A leucine near the end of a helix lies in the middle of this site, with a short acidic loop on one side and a second, partly nonpolar helix on the other. It belongs to the target, a transcriptional regulator from Actinomycetota, and the binder is a nanobody.

Target sequence: MFDTDQYWVQAAPFRALVARFLDLTGLPWPLIARHAGVPPAVVHRLLYGRDGRAPGRIPSDCARRLLAVDETQLVRLARDRYR

Starting nanobody: QVQLVESGGGLVQAGGSLRLSCAASGFNRGIYAARWYRQAPGKEREWVAAILEEDGSAYYADSVKGRFTISRDNAKNTVYLQMNSLKPEDTAVYYCNVIDESDGGPFGVYWGQGTQVTVSA

Folding the sequences together gives this model.
Amino acid sequence: MFDTDQYWVQAAPFRALVARFLDLTGLPWPLIARHAGVPPAVVHRLLYGRDGRAPGRIPSDCARRLLAVDETQLVRLARDRYR
Amino acid sequence: QVQLVESGGGLVQAGGSLRLSCAASGFNRGIYAARWYRQAPGKEREWVAAILEEDGSAYYADSVKGRFTISRDNAKNTVYLQMNSLKPEDTAVYYCNVIDESDGGPFGVYWGQGTQVTVSA
């Protein structure tokens, strides 16, 4: 689980990565969060901030899960959803 | 124009080691993140490891953690995967993947053509 060996990493690269997933697929962000296995609240904060402020850092396990996404699989999910 | 060329694959006995290289060329700005994936015959491609440009932080799939190390040599624009304690289950085609650094436009994502790793019992 992401409680083990947890540390915090810079969020900006992951905001960019999630934005790319949205641009590439047109999927709603909650589906991206579910596919990546990242809590919806983390993805929401990356995209929209909290109280008007973008997060500076995110948990390393969330970062790992976002990096593990294979964009080809996301494109397939979008294709299936919008058929 | 971007090209990724993997090398270093081969046949190795279980318990052995290999180092894969991914030479990147044609990037105008820089590499935002580098990743390794692998695909065994008849299976879906799976993520193995990633390294971020910004802080050099590295991340691993549970199945390879402690055995594989991803690293980068920015002077050579090359990404490495050191694979130790190899198991037959590690047999796959290994693909390098690079996410291009963006100045506010869409990120480029690039794949190499793969290098075969075969681990015999």

Structures and effects on binding alike are computed here, not measured. Numbering runs sequentially along each chain, without an antibody scheme. Each step is compared with the current lead, the best design so far, and all substitutions are in the nanobody.

The leucine is target Leu67. Initially, nanobody Arg35, Ala50, Leu52 and Tyr59 gather around it, the framework faces the acidic loop at target Asp70, and CDR3 lies near target Arg20.

## Step 1: Positions 32 and 35

Together, p.Tyr32Arg and p.Arg35Ser in CDR1 are predicted to be severely damaging. In the lead, Tyr32 rests on target Pro13 and hydrogen-bonds to its backbone. Arg35 donates hydrogen bonds to the backbone of target Leu67 and Val69 and forms a salt bridge with Glu71. Serine is probably too short and lacks the charge for that role, but the variant cannot be placed reliably. The lead stays.

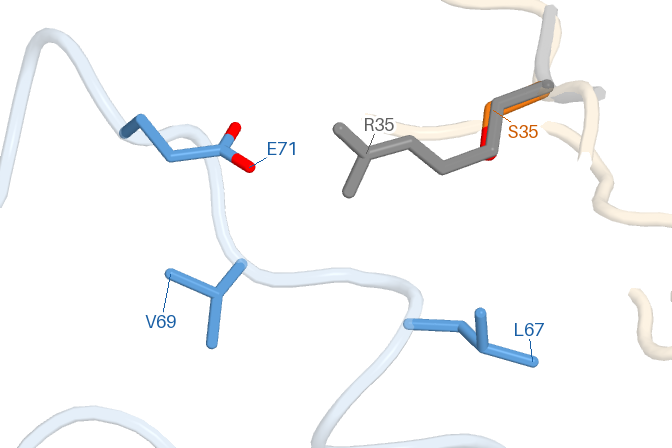
The p.Arg35Ser variant laid onto the earlier pose near target Leu67, Val69 and Glu71, with the old side chain gray, the new one orange and target residues blue. Each close-up shows one of several predicted models, with close polar atoms joined by dashes; only those that persist from model to model count as bonds in the text.

## Step 2: Positions 52 and 59

The CDR2 pair p.Leu52Ser and p.Tyr59Leu is predicted to be tolerated, with no real gain. Leu52 covers target Phe14 and Leu67, whereas serine only grazes Leu67. Leu59 keeps tyrosine's contact with target Arg64 but loses Leu67. The pose shifts, and new contacts, including Tyr32 on target Phe14, may offset the losses. Neither substitution is kept.

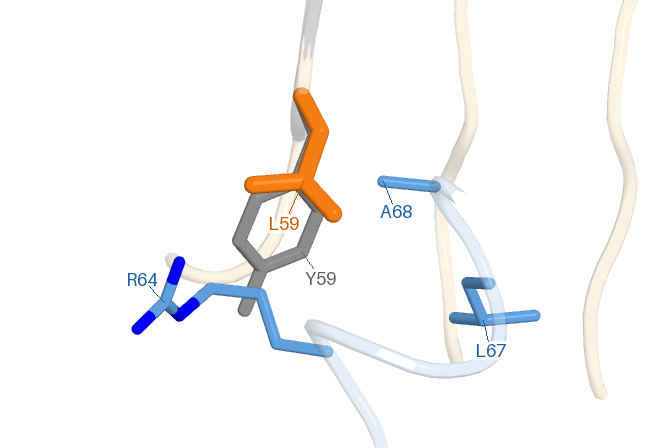
Close-up of p.Tyr59Leu by target Arg64, Leu67 and Ala68, with the old binder laid onto the new pose.

## Step 3: Positions 32 and 109

With p.Tyr32Val in CDR1 and p.Val109Gly in CDR3, the nanobody is a poorer predicted binder. Both shrink side chains that lean on one helix, Tyr32 at target Pro13 and Val109 at Arg20. Lost packing is a plausible cause, though no dependable pose emerges. The lead is unchanged.

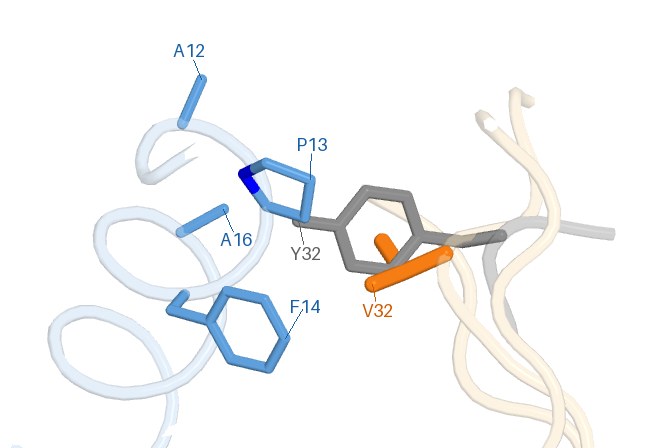
Close-up of p.Tyr32Val near target Ala12, Pro13, Phe14 and Ala16.

## Step 4: Positions 33 and 107

Combining p.Ala33Ile in CDR1 with p.Phe107Leu in CDR3 is predicted to boost binding greatly. Ala33 hardly reaches target Leu67, while the longer isoleucine packs against it. Phe107 lies on target Ala16 and makes a backbone hydrogen bond to Arg20; leucine merely brushes Arg20, and Val109 also loosens there. Better burial of Leu67 could explain the gain, but neither substitution is isolated. Both enter the current lead.

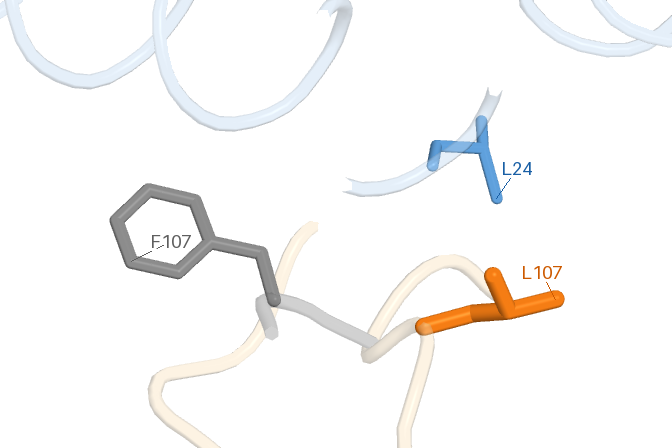
Close-up of p.Phe107Leu with target Leu24, the old binder laid onto the new pose.

## Step 5: Positions 35 and 50

Introducing p.Arg35Trp in CDR1 and p.Ala50Val in CDR2 is predicted to weaken binding sharply. Tryptophan cannot reproduce Arg35's charge pairing with target Glu71, and valine adds bulk where Ala50 already meets target Leu67. Either could be responsible, as the variant's placement is uncertain. Both are dropped.

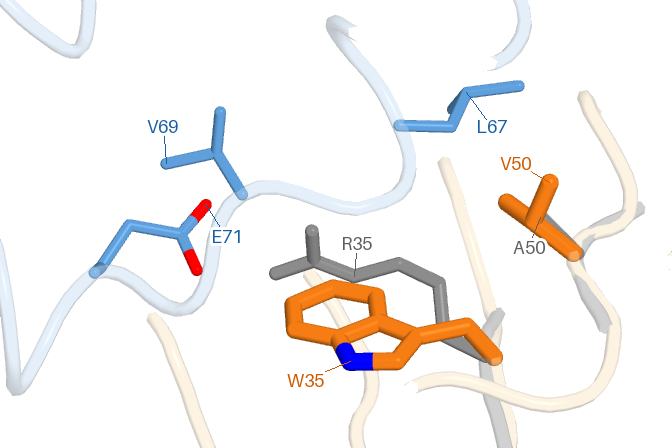
The p.Arg35Trp and p.Ala50Val variant laid onto the earlier pose near target Leu67, Val69 and Glu71.

## Step 6: Positions 32 and 35

A poorer predicted binder results from p.Tyr32Leu with p.Arg35Thr. In the current lead, Tyr32 touches target Ala16 and Arg35 holds the loop at Val69 and Glu71. The variant docks differently, with Leu32 on target Arg34 and Thr35 on Pro28. This suggests that arginine helps fix the nanobody's position, and the lead retains both original residues.

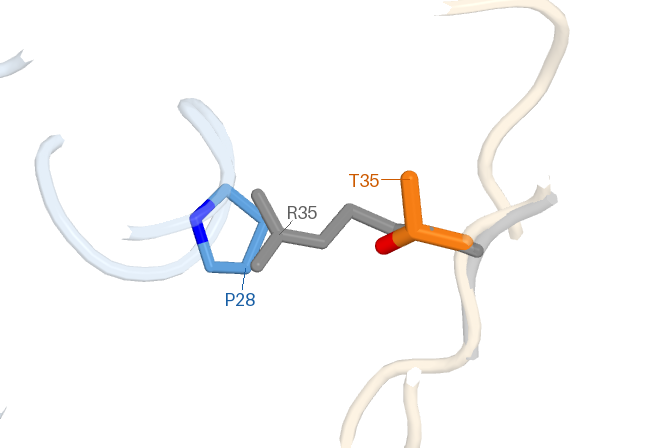
Close-up of p.Arg35Thr by target Pro28, with the old binder laid onto the new pose.

## Step 7: Positions 107 and 109

In CDR3, p.Leu107Phe and p.Val109Tyr are predicted to diminish binding strongly. Both old side chains only skim the target. The restored phenylalanine packs on target Ala12, Pro13 and Ala16, while tyrosine lies against Arg20 and Glu71 and hydrogen-bonds to the latter. These added contacts do not explain the loss, and they show that a fuller interface need not fare better. The pair is discarded.

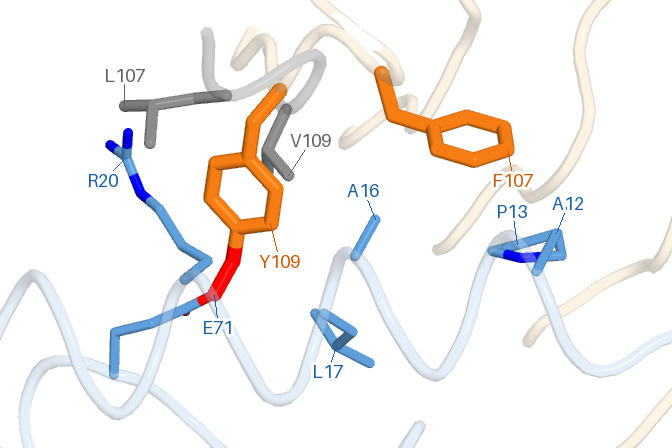
Close-up of p.Leu107Phe and p.Val109Tyr near target Pro13, Ala16, Arg20 and Glu71, with the old binder laid onto the new pose.

## Step 8: Positions 54 and 59

The substitutions p.Glu54Pro and p.Tyr59Gly in CDR2 are predicted to be highly damaging. Glu54 touches target Pro13, and Tyr59 now spreads across target Val9, Phe14, Ala63, Arg64 and Leu67. Glycine would leave that patch bare, and proline may distort the loop. No trustworthy pose separates these explanations, and the lead stands.

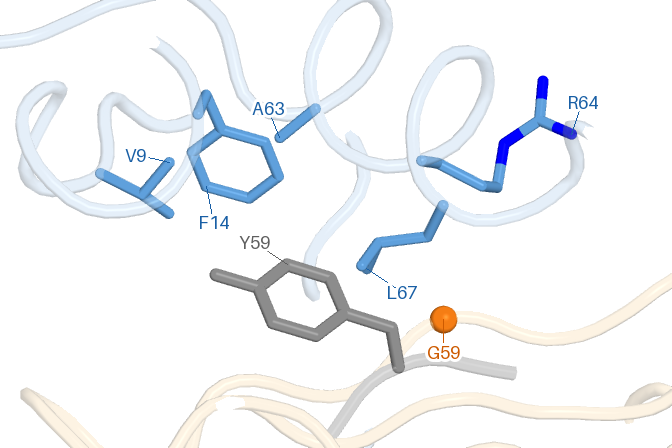
Close-up of p.Tyr59Gly among target Val9, Phe14, Ala63, Arg64 and Leu67.

## Step 9: Positions 50 and 59

Pairing p.Ala50Tyr with p.Tyr59Phe gives a much poorer predicted binder, with no settled placement. Phenylalanine removes only a hydroxyl, whereas tyrosine at 50 puts a large ring where a methyl group meets target Leu67. Crowding is the likelier explanation, although the hydroxyl may matter too. Neither is adopted.

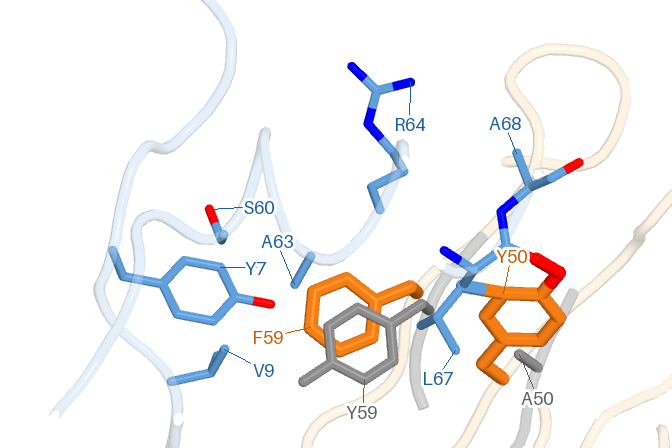
Close-up of p.Tyr59Phe and p.Ala50Tyr near target Ala63, Arg64, Leu67 and Ala68.

## Step 10: Positions 32 and 59

Together, p.Tyr32Phe and p.Tyr59Asp are predicted to weaken binding greatly. The first preserves the ring that touches target Ala16. The second puts a short, charged group on the largely nonpolar patch by target Phe14 and Leu67, probably a poor match despite nearby Arg64. The pose is too uncertain to confirm this, and the lead remains.

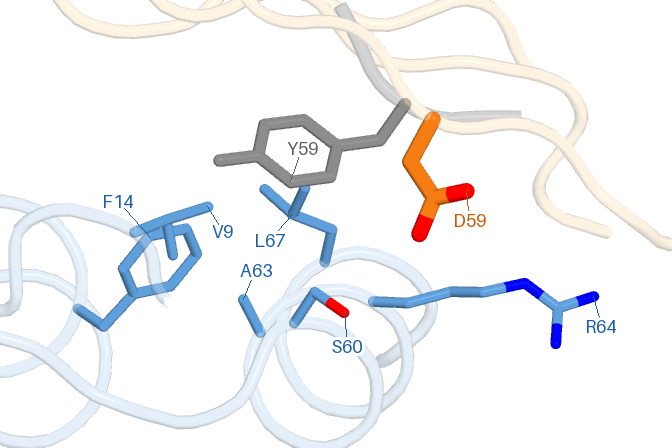
Close-up of p.Tyr59Asp near target Phe14, Ala63, Arg64 and Leu67.

## Step 11: Positions 52 and 99

The exchanges p.Leu52Ile in CDR2 and p.Ile99Leu in CDR3 are predicted to be advantageous. Their partners stay the same: residue 52 packs on target Pro13, Phe14 and Leu67, and residue 99 grazes Leu17 and Glu71. Elsewhere, Arg35 settles onto target Leu67, Pro106 onto Asp23 and Val109 onto Arg20. Moving a methyl branch in each side chain may let the surfaces seat more closely. Both are carried forward.

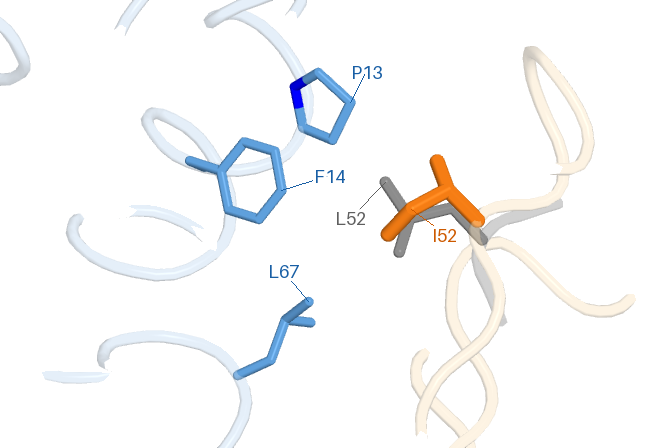
Close-up of p.Leu52Ile against target Pro13, Phe14 and Leu67.

## Step 12: Positions 59 and 106

With p.Tyr59Leu in CDR2 and p.Pro106Gly in CDR3, the design is a far poorer predicted binder. Leucine keeps target Arg64 and Leu67 and reaches Ser60, but gives up Phe14 and Ala63. Glycine loses proline's contact with target Asp23. Arg35 also loses its bonds to target Val69 and Glu71, so the disturbance seems to spread across the interface. The lead is retained.

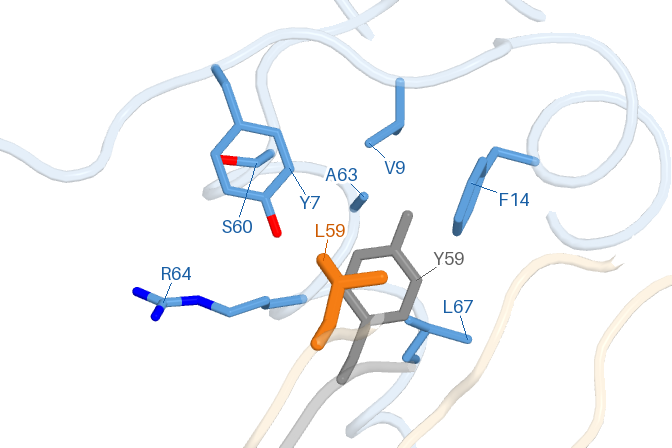
Close-up of p.Tyr59Leu near target Phe14, Ser60, Ala63, Arg64 and Leu67.

## Step 13: Positions 32 and 109

On the current lead, p.Tyr32Val and p.Val109Gly are predicted to diminish binding markedly. Tyr32's packing on target Pro13 and Val109's on Arg20 both vanish, and neither replacement makes lasting contact. CDR3 rearranges, with Pro106 leaving target Asp23 and Leu107 moving from Ala16 to Leu24. The new contacts apparently fail to compensate, and the pair is set aside.

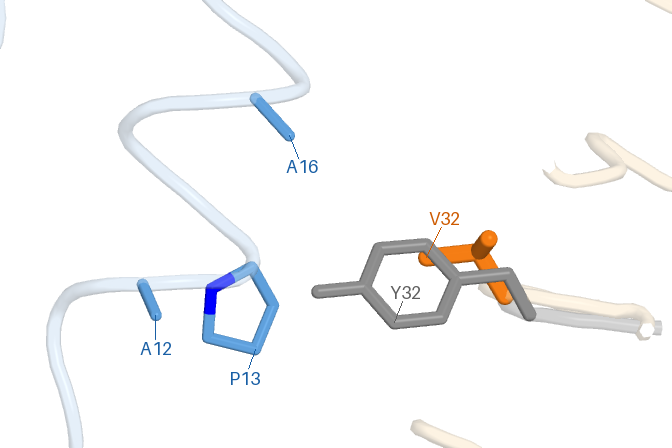
Close-up of p.Tyr32Val beside target Ala12, Pro13 and Ala16.

## Step 14: Positions 108 and 109

The adjacent CDR3 substitutions p.Gly108Arg and p.Val109Gly are predicted to strengthen binding. Gly108 has no stable contact, and Val109 packs on target Arg20. Afterwards both positions touch Arg20 only lightly, while Leu99 packs against it. Arginine gains no salt bridge, so the benefit may come from moving the flexible glycine along and reshaping the loop. Both join the current lead.

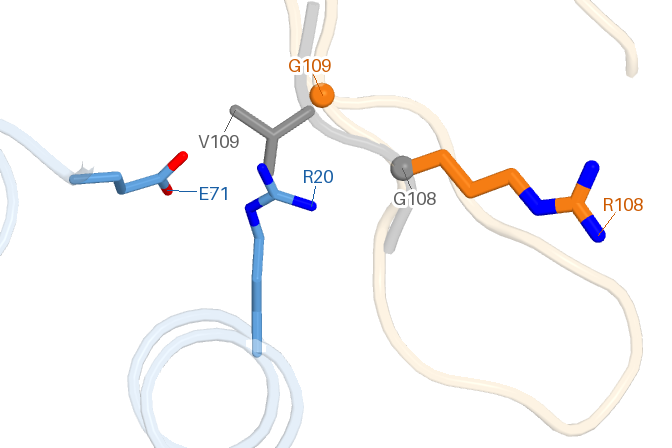
Close-up of p.Val109Gly and p.Gly108Arg near target Arg20 and Glu71.

## Step 15: Positions 99 and 104

Adding p.Leu99Phe and p.Gly104Pro in CDR3 makes a poorer predicted binder. Phenylalanine extends leucine's contact with target Arg20 to Ala16 and Leu17, while position 104 stays clear of the target. The contacts offer no clear reason; the ring may be too bulky, or proline may strain the loop. Neither is kept.

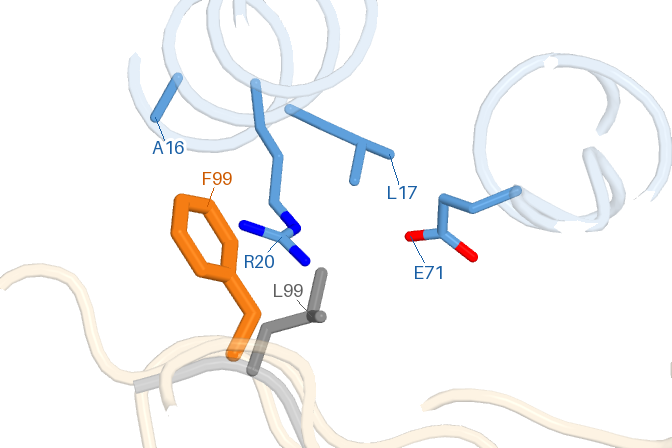
Close-up of p.Leu99Phe near target Ala16, Leu17, Arg20 and Glu71.

## Step 16: Positions 59 and 106

The combination of p.Tyr59Val and p.Pro106Gly is predicted to be very damaging. Valine reaches target Arg64 and Leu67 but not Phe14 or Ala63, and Ile52 slips off Leu67. Glycine again gives up target Asp23. Since step 12 shares p.Pro106Gly, the cost could lie at either position. The lead holds.

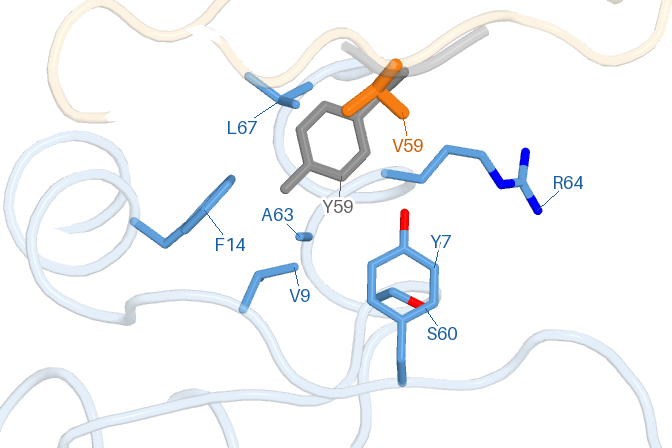
Close-up of p.Tyr59Val near target Phe14, Ala63, Arg64 and Leu67.

## Step 17: Positions 30 and 104

Predicted binding is essentially unchanged by p.Gly30Pro in CDR1 and p.Gly104Pro in CDR3. Neither position engages the target before or after, though framework Arg45 gains a backbone hydrogen bond to target Gln73. Proline's acceptability at 104 hints that Phe99 caused the loss in step 15. The lead is left as it is.

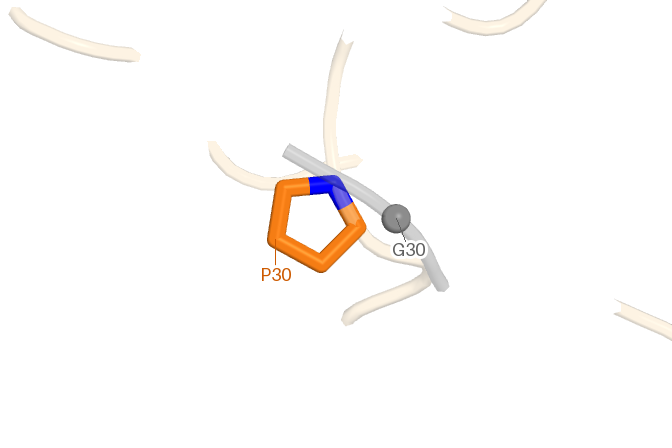
Close-up of p.Gly30Pro, with no target residue near enough to be drawn.

## Step 18: Positions 32 and 54

Both p.Tyr32Val in CDR1 and p.Glu54Ala in CDR2, made together, are predicted to be tolerated. Tyr32's packing and Glu54's light touch on target Pro13 disappear, while Ile33 gains contact with target Leu17, perhaps in compensation. Tyr32 thus seems dispensable in this setting, but with no gain the lead stays.

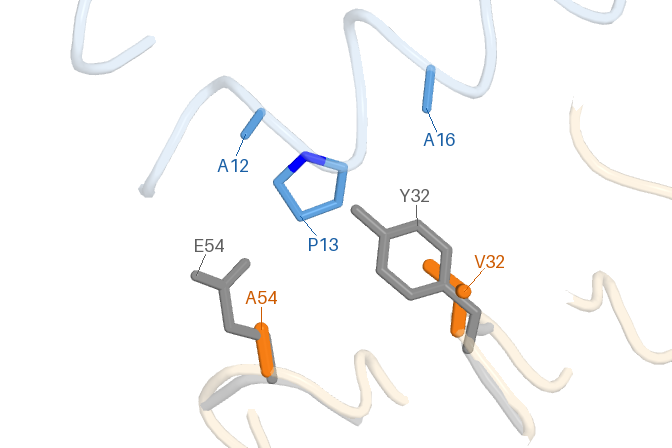
Close-up of p.Tyr32Val near target Ala12, Pro13 and Ala16.

## What this target wants

The best design is the lead from step 14, carrying p.Ala33Ile, p.Leu52Ile, p.Ile99Leu, p.Phe107Leu, p.Gly108Arg and p.Val109Gly. It is a far better predicted binder than the start, with a confidently modelled interface.

Final nanobody: QVQLVESGGGLVQAGGSLRLSCAASGFNRGIYIARWYRQAPGKEREWVAAIIEEDGSAYYADSVKGRFTISRDNAKNTVYLQMNSLKPEDTAVYYCNVLDESDGGPLRGYWGQGTQVTVSA

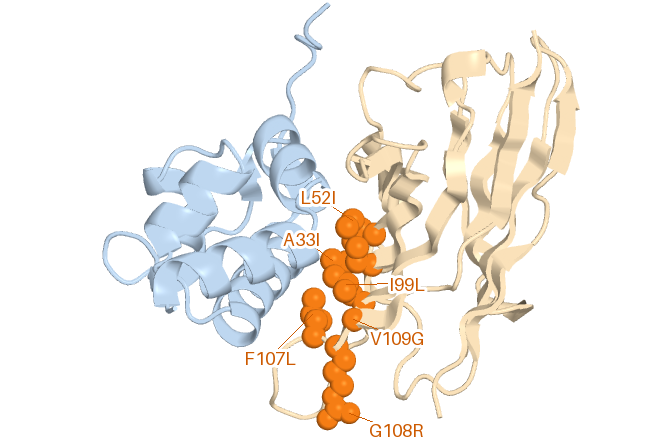
The final complex, with the target pale blue, the nanobody pale orange and side chains that differ from the start as orange spheres.

Every substitution is tested in a pair, so lessons about single positions are inferences. The predictions favor a close nonpolar fit around target Leu67 and Phe14, supplied by nanobody Trp47, a small Ala50, a branched Ile52 and a broad Tyr59, with isoleucine at 33 nearby. Leucine at 59 is tolerated only in the shifted pose of step 2.

At the acidic loop, they favor positive charge and hydrogen-bond donors. Nanobody Arg35 and Tyr37 bond to the backbone of target Leu67 and Val69, Arg35 pairs with Glu71, and Arg45 pairs with Asp70. Along the helix bearing target Arg20, they favor moderate side chains in CDR3: leucines at 99 and 107, proline at 106, and arginine followed by glycine at 108 and 109.

Nanobody positions 30, 32, 54 and 104 look more permissive, depending on their neighbors. The changes to avoid, on these predictions, are replacing Arg35, enlarging Ala50, shrinking Tyr59 or Pro106, and adding aromatic bulk to CDR3 simply to make more contact.